# A nanobody on the helical face of a UPF0033 protein

The surface this nanobody covered was mostly helical: a hydrophobic patch beside a short loop, bordered by lysines and an aspartate. It belonged to our target, a UPF0033 domain-containing protein from Pseudomonadota. Every structure and binding outcome here was predicted by computer, and none was measured.

The target sequence: MADLTIDAKGTNCPIPILKAKKAITTLPKGAVLEILATDPGALPDFQAFCRSTGNTLLEHEETAGTYRFLIKHTSA

The starting nanobody: QLQLVESGGGLVQAGGSLRLSCTASGSTDAMGWFRQGPGKEREFVAVIAEPHDFTKYADSVKGRFTISRDNAKNTLYLQMNSLKSEDTAVYYCAAMESYDDAEFVWGKGTRVTVSS

Backbone model:
Amino acid sequence: MADLTIDAKGTNCPIPILKAKKAITTLPKGAVLEILATDPGALPDFQAFCRSTGNTLLEHEETAGTYRFLIKHTSA
Amino acid sequence: QLQLVESGGGLVQAGGSLRLSCTASGSTDAMGWFRQGPGKEREFVAVIAEPHDFTKYADSVKGRFTISRDNAKNTLYLQMNSLKSEDTAVYYCAAMESYDDAEFVWGKGTRVTVSS
């Protein structure tokens, strides 16, 4: 269950990452952000984003060219 | 309206270094560099974003280019080392005033030519 959903479908690098970064800062720690993207590079980008910022990628899936990520705000 | 002024472009020999600067007229959520080589489409180079100075680089420049910013001067930098002829391009400063719009504002560009 996500506390906020951001639609980044139809955008390319680096837009989905920037949208996610902004959105996660509006959420309290422990909250869950959902991101939808269609950029083929989205998975490695969000894995790197979570690793570098200290946020947690809870799950991801892809269906028919749409990627869905759940990210928990665990950054300092 | 947000304005971006680039500087620092020029001619440099392969293997050399160059530092680009971009001064913004106001606050931004993210700033970055893109480039457009002869006969090519504009491509992503690097971005730095608030908060915590999150950075991302294109694979073609990782380890050679470093993006940074000086918030007191509203100035973005790109340190370019180990330059190659394929780095020849017009380099554009880009800034996102608001993530909600998901659009970049663009500078006029500064030309970098790498001679072999």

Residues are numbered sequentially along each chain, without an antibody numbering scheme. Each trial began from the running best, and its substitutions were carried forward only if the variant ranked higher.

## Along the target's lysine-bearing helix

Trial 1 combined A30->Y and E50->S. Binder A30 had rested against target L18, while E50 only grazed target K21. The pair weakened predicted binding. No reliable pose emerged, so crowding by the much larger tyrosine remained only a guess.

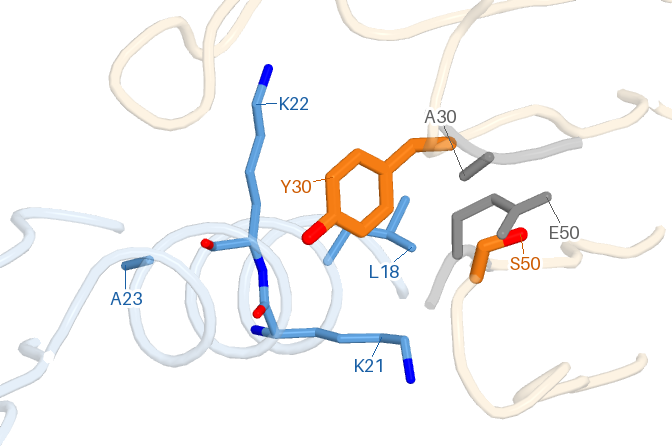
A30->Y and E50->S, with old side chains gray, new ones orange, and target L18, K21, K22 and A23 blue. Here and below, any dashes link polar atoms that lie close in one sampled model; some don't hold up in repeat predictions, and the text doesn't count them.

Trial 2 made P51->W and F104->Y. Binder P51 had touched target K21 and T25, with a backbone hydrogen bond to K21, and F104 had covered target P14, I15 and L18. As a result of these substitutions, predicted affinity fell. The variant could not be placed with confidence; added bulk at either site may have been responsible.

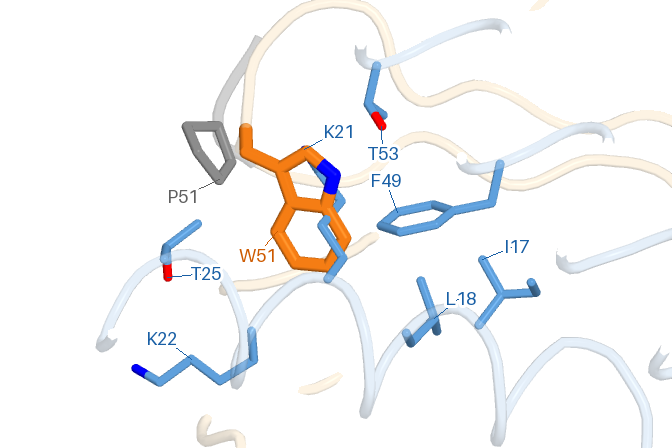
P51->W laid onto the earlier design's pose, with target I17, L18, K21, K22, T25, F49 and T53.

Trial 3 paired E50->D with A102->V, changing the glutamate that grazed target K21 and an alanine lying against target K19. Benchmarked against the running best, still the starting design, the variant ranked about equally for predicted binding. D50 made a backbone hydrogen bond to K21, and V102 kept the K19 contact. The larger valine apparently offered little that alanine had not.

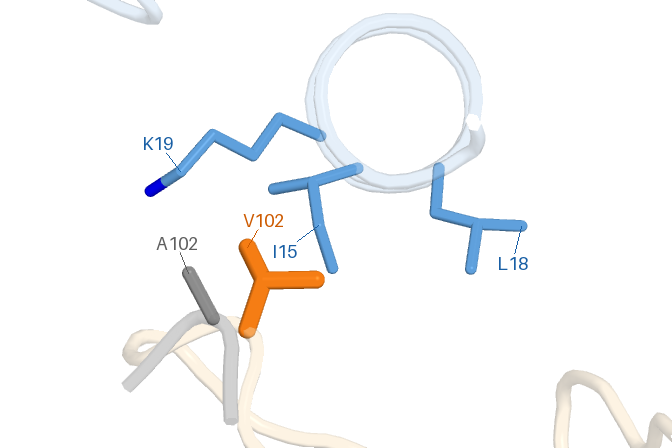
A102->V beside target I15, L18 and K19.

## The target's aspartate and the polar rim

Trial 4 made a single substitution, K56->H. The binder's lysine had leaned on target C13 and formed a salt bridge with target D45. The modelled grip tightened, and this variant became the running best. H56 packed against D45 and hydrogen-bonded to it. Elsewhere, binder D100 gained a salt bridge with target K22, although binder K62 came near the like-charged target R51, and the contacts of P51 with target T25 and A102 with target K19 lapsed. The shorter histidine may have let the binder settle differently.

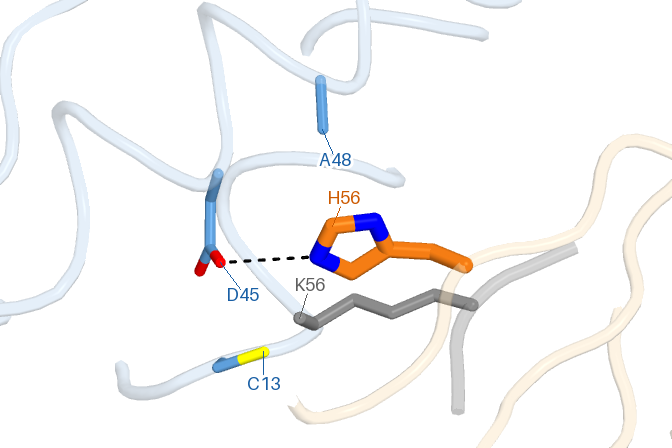
K56->H with target C13, D45 and A48.

Trial 5 tried A102->N, where the alanine now barely reached target I15 and K19. The substitution left predicted binding essentially unchanged and was set aside. N102 did meet target T11 and hydrogen-bond to K19, but a polar group gives up water to make such a bond, and the two effects may have cancelled.

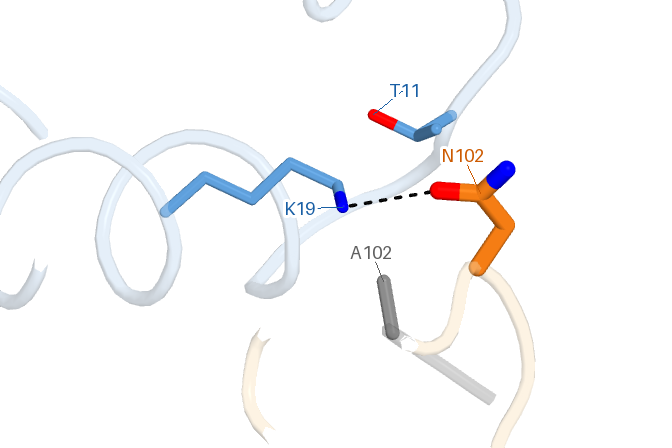
A102->N with target T11 and K19.

Trial 6 made P51->Q, replacing a proline whose remaining contact was its backbone hydrogen bond to target K21. Computed affinity was neither clearly gained nor lost. Q51 found no lasting partner, while binder H56 picked up target I17. The backbone bond therefore seemed dispensable.

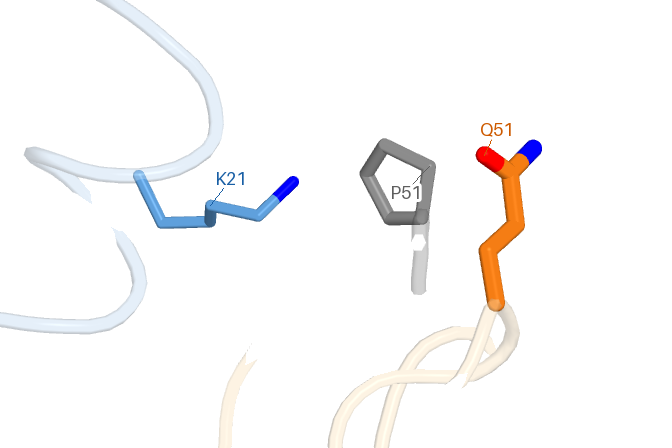
P51->Q near target K21.

## The hydrophobic patch and its borders

Trial 7 combined P51->L, at that same proline, with F104->L, whose ring now lay on target P14 and I15. Set against the running best, the variant ranked higher for predicted binding, and both leucines were carried forward with H56. L51 had no steady contact and L104 kept only I15, but binder F54, H56 and M96 gained target L18, I17 and I15, respectively. Better hydrophobic packing may have outweighed the loss of D100's salt bridge, though neither substitution could be credited alone.

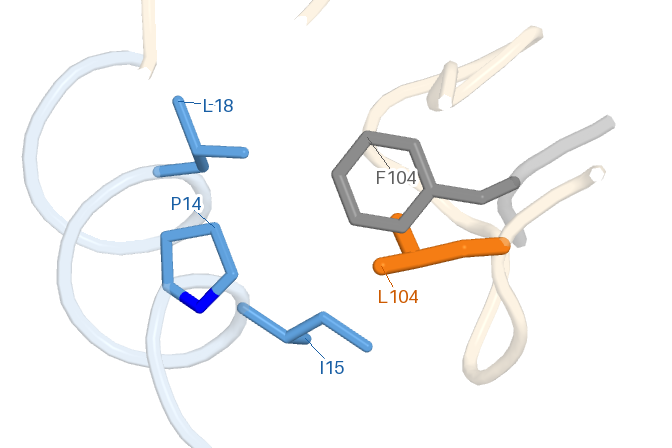
F104->L with target P14, I15 and L18.

Trial 8 made D53->Y and D100->Y. Binder D53 had formed a salt bridge with target K21, and D100 had brushed target K19. The predicted grip loosened sharply. Y53 held no stable contact, and Y100 still only skimmed K19. Removing two negative charges beside a lysine-rich helix was a plausible cause, with the rings supplying little packing in return.

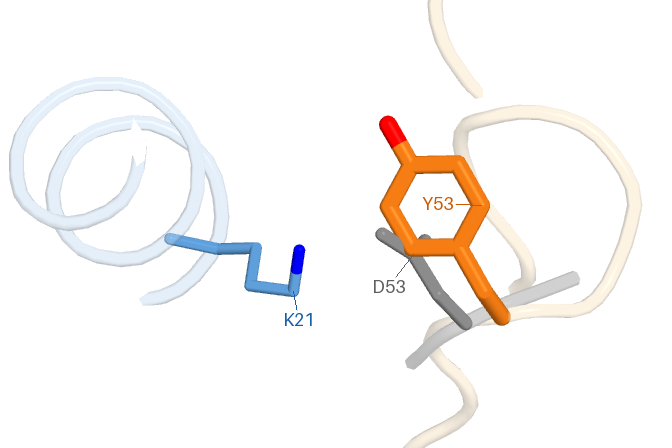
D53->Y near target K21.

Trial 9 coupled F54->L with D100->S. Binder F54 had nestled among target I17, L18, K21, F49 and T53, whereas D100 had hardly touched target K19. Together the substitutions greatly weakened predicted binding, and no dependable pose was found. Leucine probably could not fill the broad ring's place, but the lost charge, shared with the previous trial, might also have mattered.

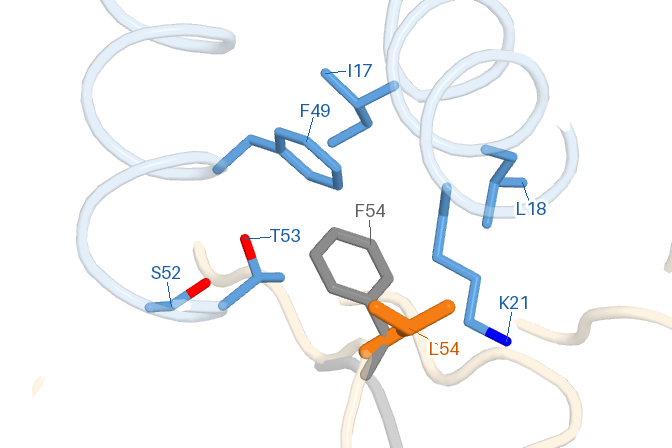
F54->L laid onto the earlier design's pose, with target I17, L18, K21, F49, S52 and T53.

Trial 10 made L104->S alone, at the leucine resting on target I15. As a result, much of the predicted affinity was lost. The pose was uncertain, but the comparison suggested that this site needed a substantial nonpolar side chain: a small, polar serine would do little to shield an isoleucine from water.

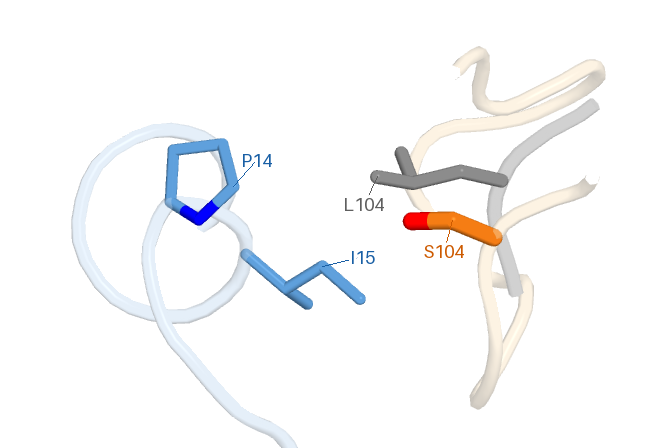
L104->S with target P14 and I15.

## Facing the target's charged side chains

Trial 11 brought together H52->D and A102->N. Binder H52 had lacked a steady partner, and A102 had just grazed target T11 and I15. Compared with the running best, the variant ranked far higher for predicted binding and took its place. D52 packed against target K21 and formed a salt bridge with it, N102 met T11 and hydrogen-bonded to target K19, and binder L51 settled onto target K21 and K22. Since A102->N alone had changed little, the new charge pair was the likelier cause, although that earlier test had used a different background.

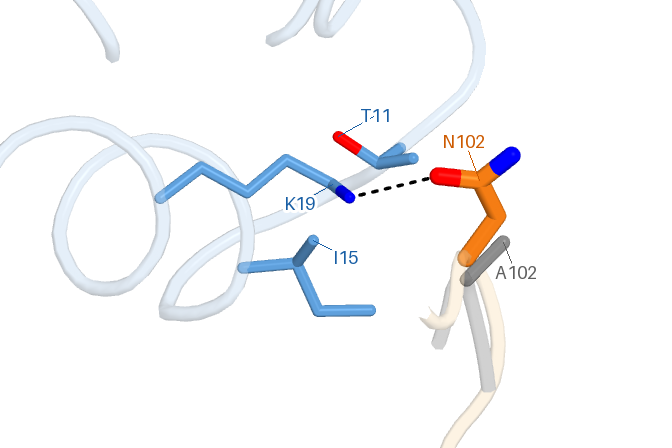
A102->N with target T11, I15 and K19.

Trial 12 made H56->K, putting lysine back where histidine had packed against target D45 and hydrogen-bonded to it. The modelled grip neither tightened nor loosened appreciably, so H56 stayed. K56 formed a salt bridge with D45 and touched target I17. Histidine's earlier advantage thus appeared to depend on the rest of the interface.

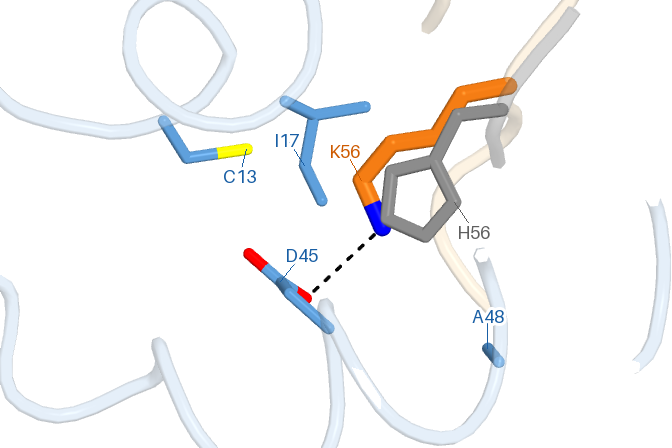
H56->K with target C13, I17, D45 and A48.

## From the nonpolar centre to the lysine edge

Trial 13 tried M96->L, at a methionine spanning target I15, L18 and K19. This left predicted binding about the same, and methionine was retained. Leucine kept I15 and L18 but let go of K19, suggesting that the nonpolar contacts were the useful part of this position's work.

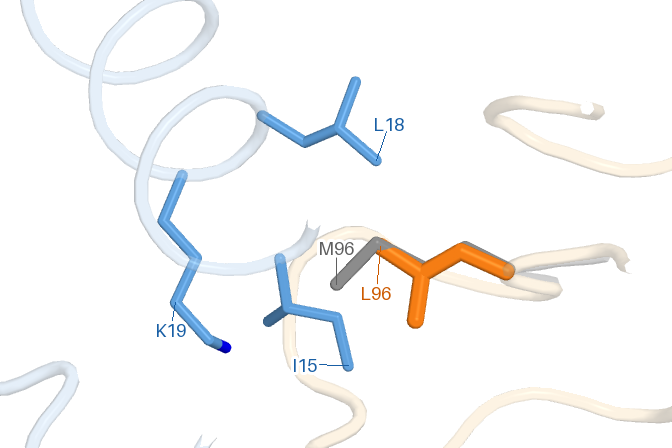
M96->L with target I15, L18 and K19.

Trial 14 joined V47->Y with L51->H. Binder V47 had sat on target P14 and L18, and L51 along target K21, K22 and T25. With these substitutions, computed affinity dropped steeply. Y47 kept valine's partners and added target I17, but binder F54 lost I17, H51 made no lasting contact, and D52 stopped packing against K21. Tyrosine may have displaced F54, or histidine may have suited the lysines' hydrocarbon stems less well than leucine; the trial could not separate these effects.

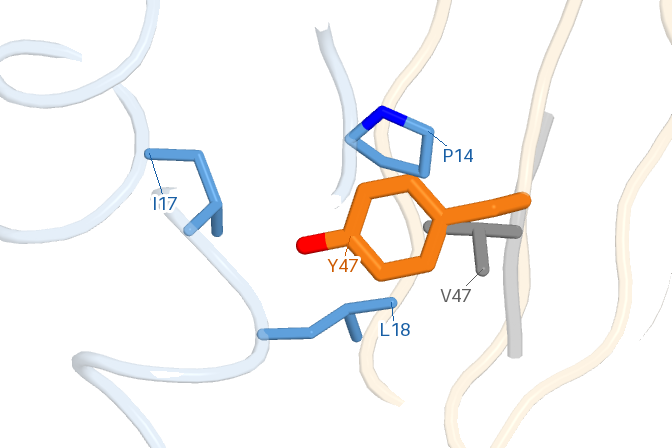
V47->Y with target P14, I17 and L18.

Trial 15 made D52->G, at the aspartate that lay against target K21 and paired with its charge. Benchmarked against the running best, the variant ranked far lower for predicted binding. Glycine held no steady contact, and binder L51 came away from target K21 and K22. Binder D53 took up a salt bridge with K21, evidently without making good the loss. D52 therefore seemed to supply both a charge and support for the loop's position, which a flexible glycine could not.

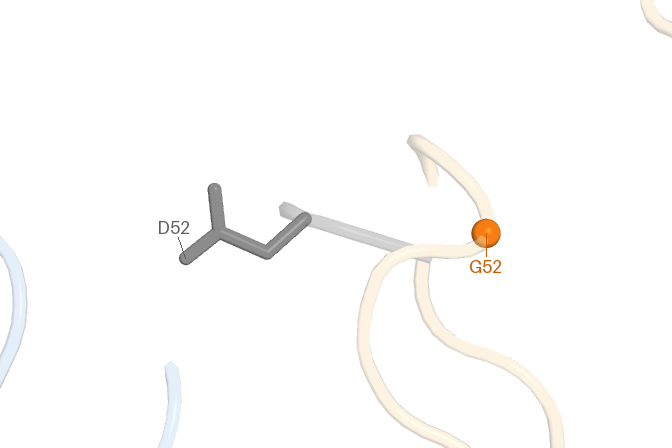
D52->G, with the old binder laid onto the new pose.

Trial 16 combined L51->R with M96->L. Binder L51 had touched target K21, K22 and T25, and M96 target I15, L18 and K19. The predicted grip loosened. The new arginine found no stable partner, D52 lost its packing against K21, and L96 again kept only I15 and L18. Because M96->L alone had been neutral on this same design, arginine was the probable cause, perhaps repelled by the target's lysines.

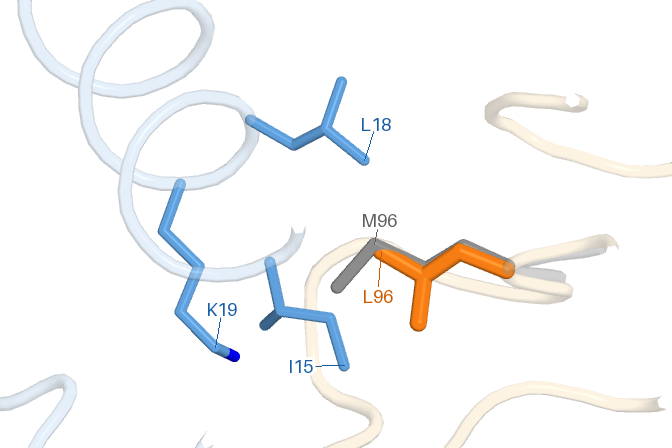
M96->L beside target I15, L18 and K19.

## The whole interface

The best design overall came from trial 11 and carried P51->L, H52->D, K56->H, A102->N and F104->L. It ranked far above the start for predicted binding, and its interface was modelled with confidence.

Its sequence: QLQLVESGGGLVQAGGSLRLSCTASGSTDAMGWFRQGPGKEREFVAVIAELDDFTHYADSVKGRFTISRDNAKNTLYLQMNSLKSEDTAVYYCAAMESYDDNELVWGKGTRVTVSS

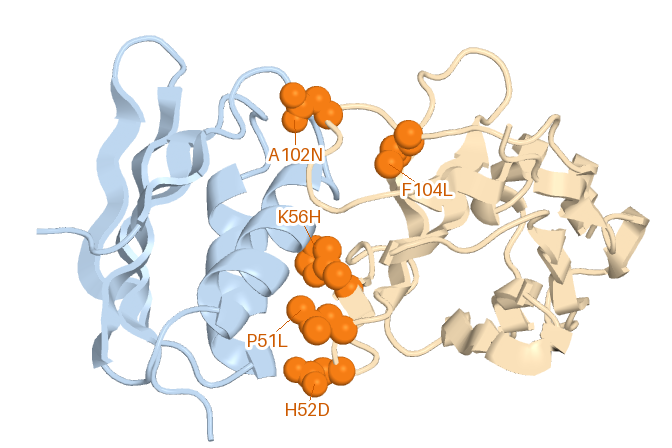
The whole final complex, with the target pale blue, the binder pale orange, and side chains that differ from the start as orange spheres.

So what did this target want? At the centre, the predictions favored nonpolar side chains of fitting size: binder V47 on target P14 and L18, the F54 ring among target I17, K21, F49 and T53, leucine at 104 on target I15, and methionine or leucine at 96. Binder A30, F34, F44 and Y99 completed that cover, though none was tested alone.

At the rim, they favored aspartate at binder 52 facing target K21, with leucine beside it at 51, and either histidine or lysine at 56 to engage target D45. Asparagine at 102 fitted against target K19 but showed no benefit by itself.

The clearest things to avoid were glycine at 52, serine at 104 and, probably, a positive charge at 51. Paired substitutions argued more tentatively against tyrosine at 30, 47 or 104, tryptophan or histidine at 51, shrinking F54, and removing the acids at 53 and 100. In all, the predictions favored a snug hydrophobic centre, edged with negative charge where the target presented its lysines.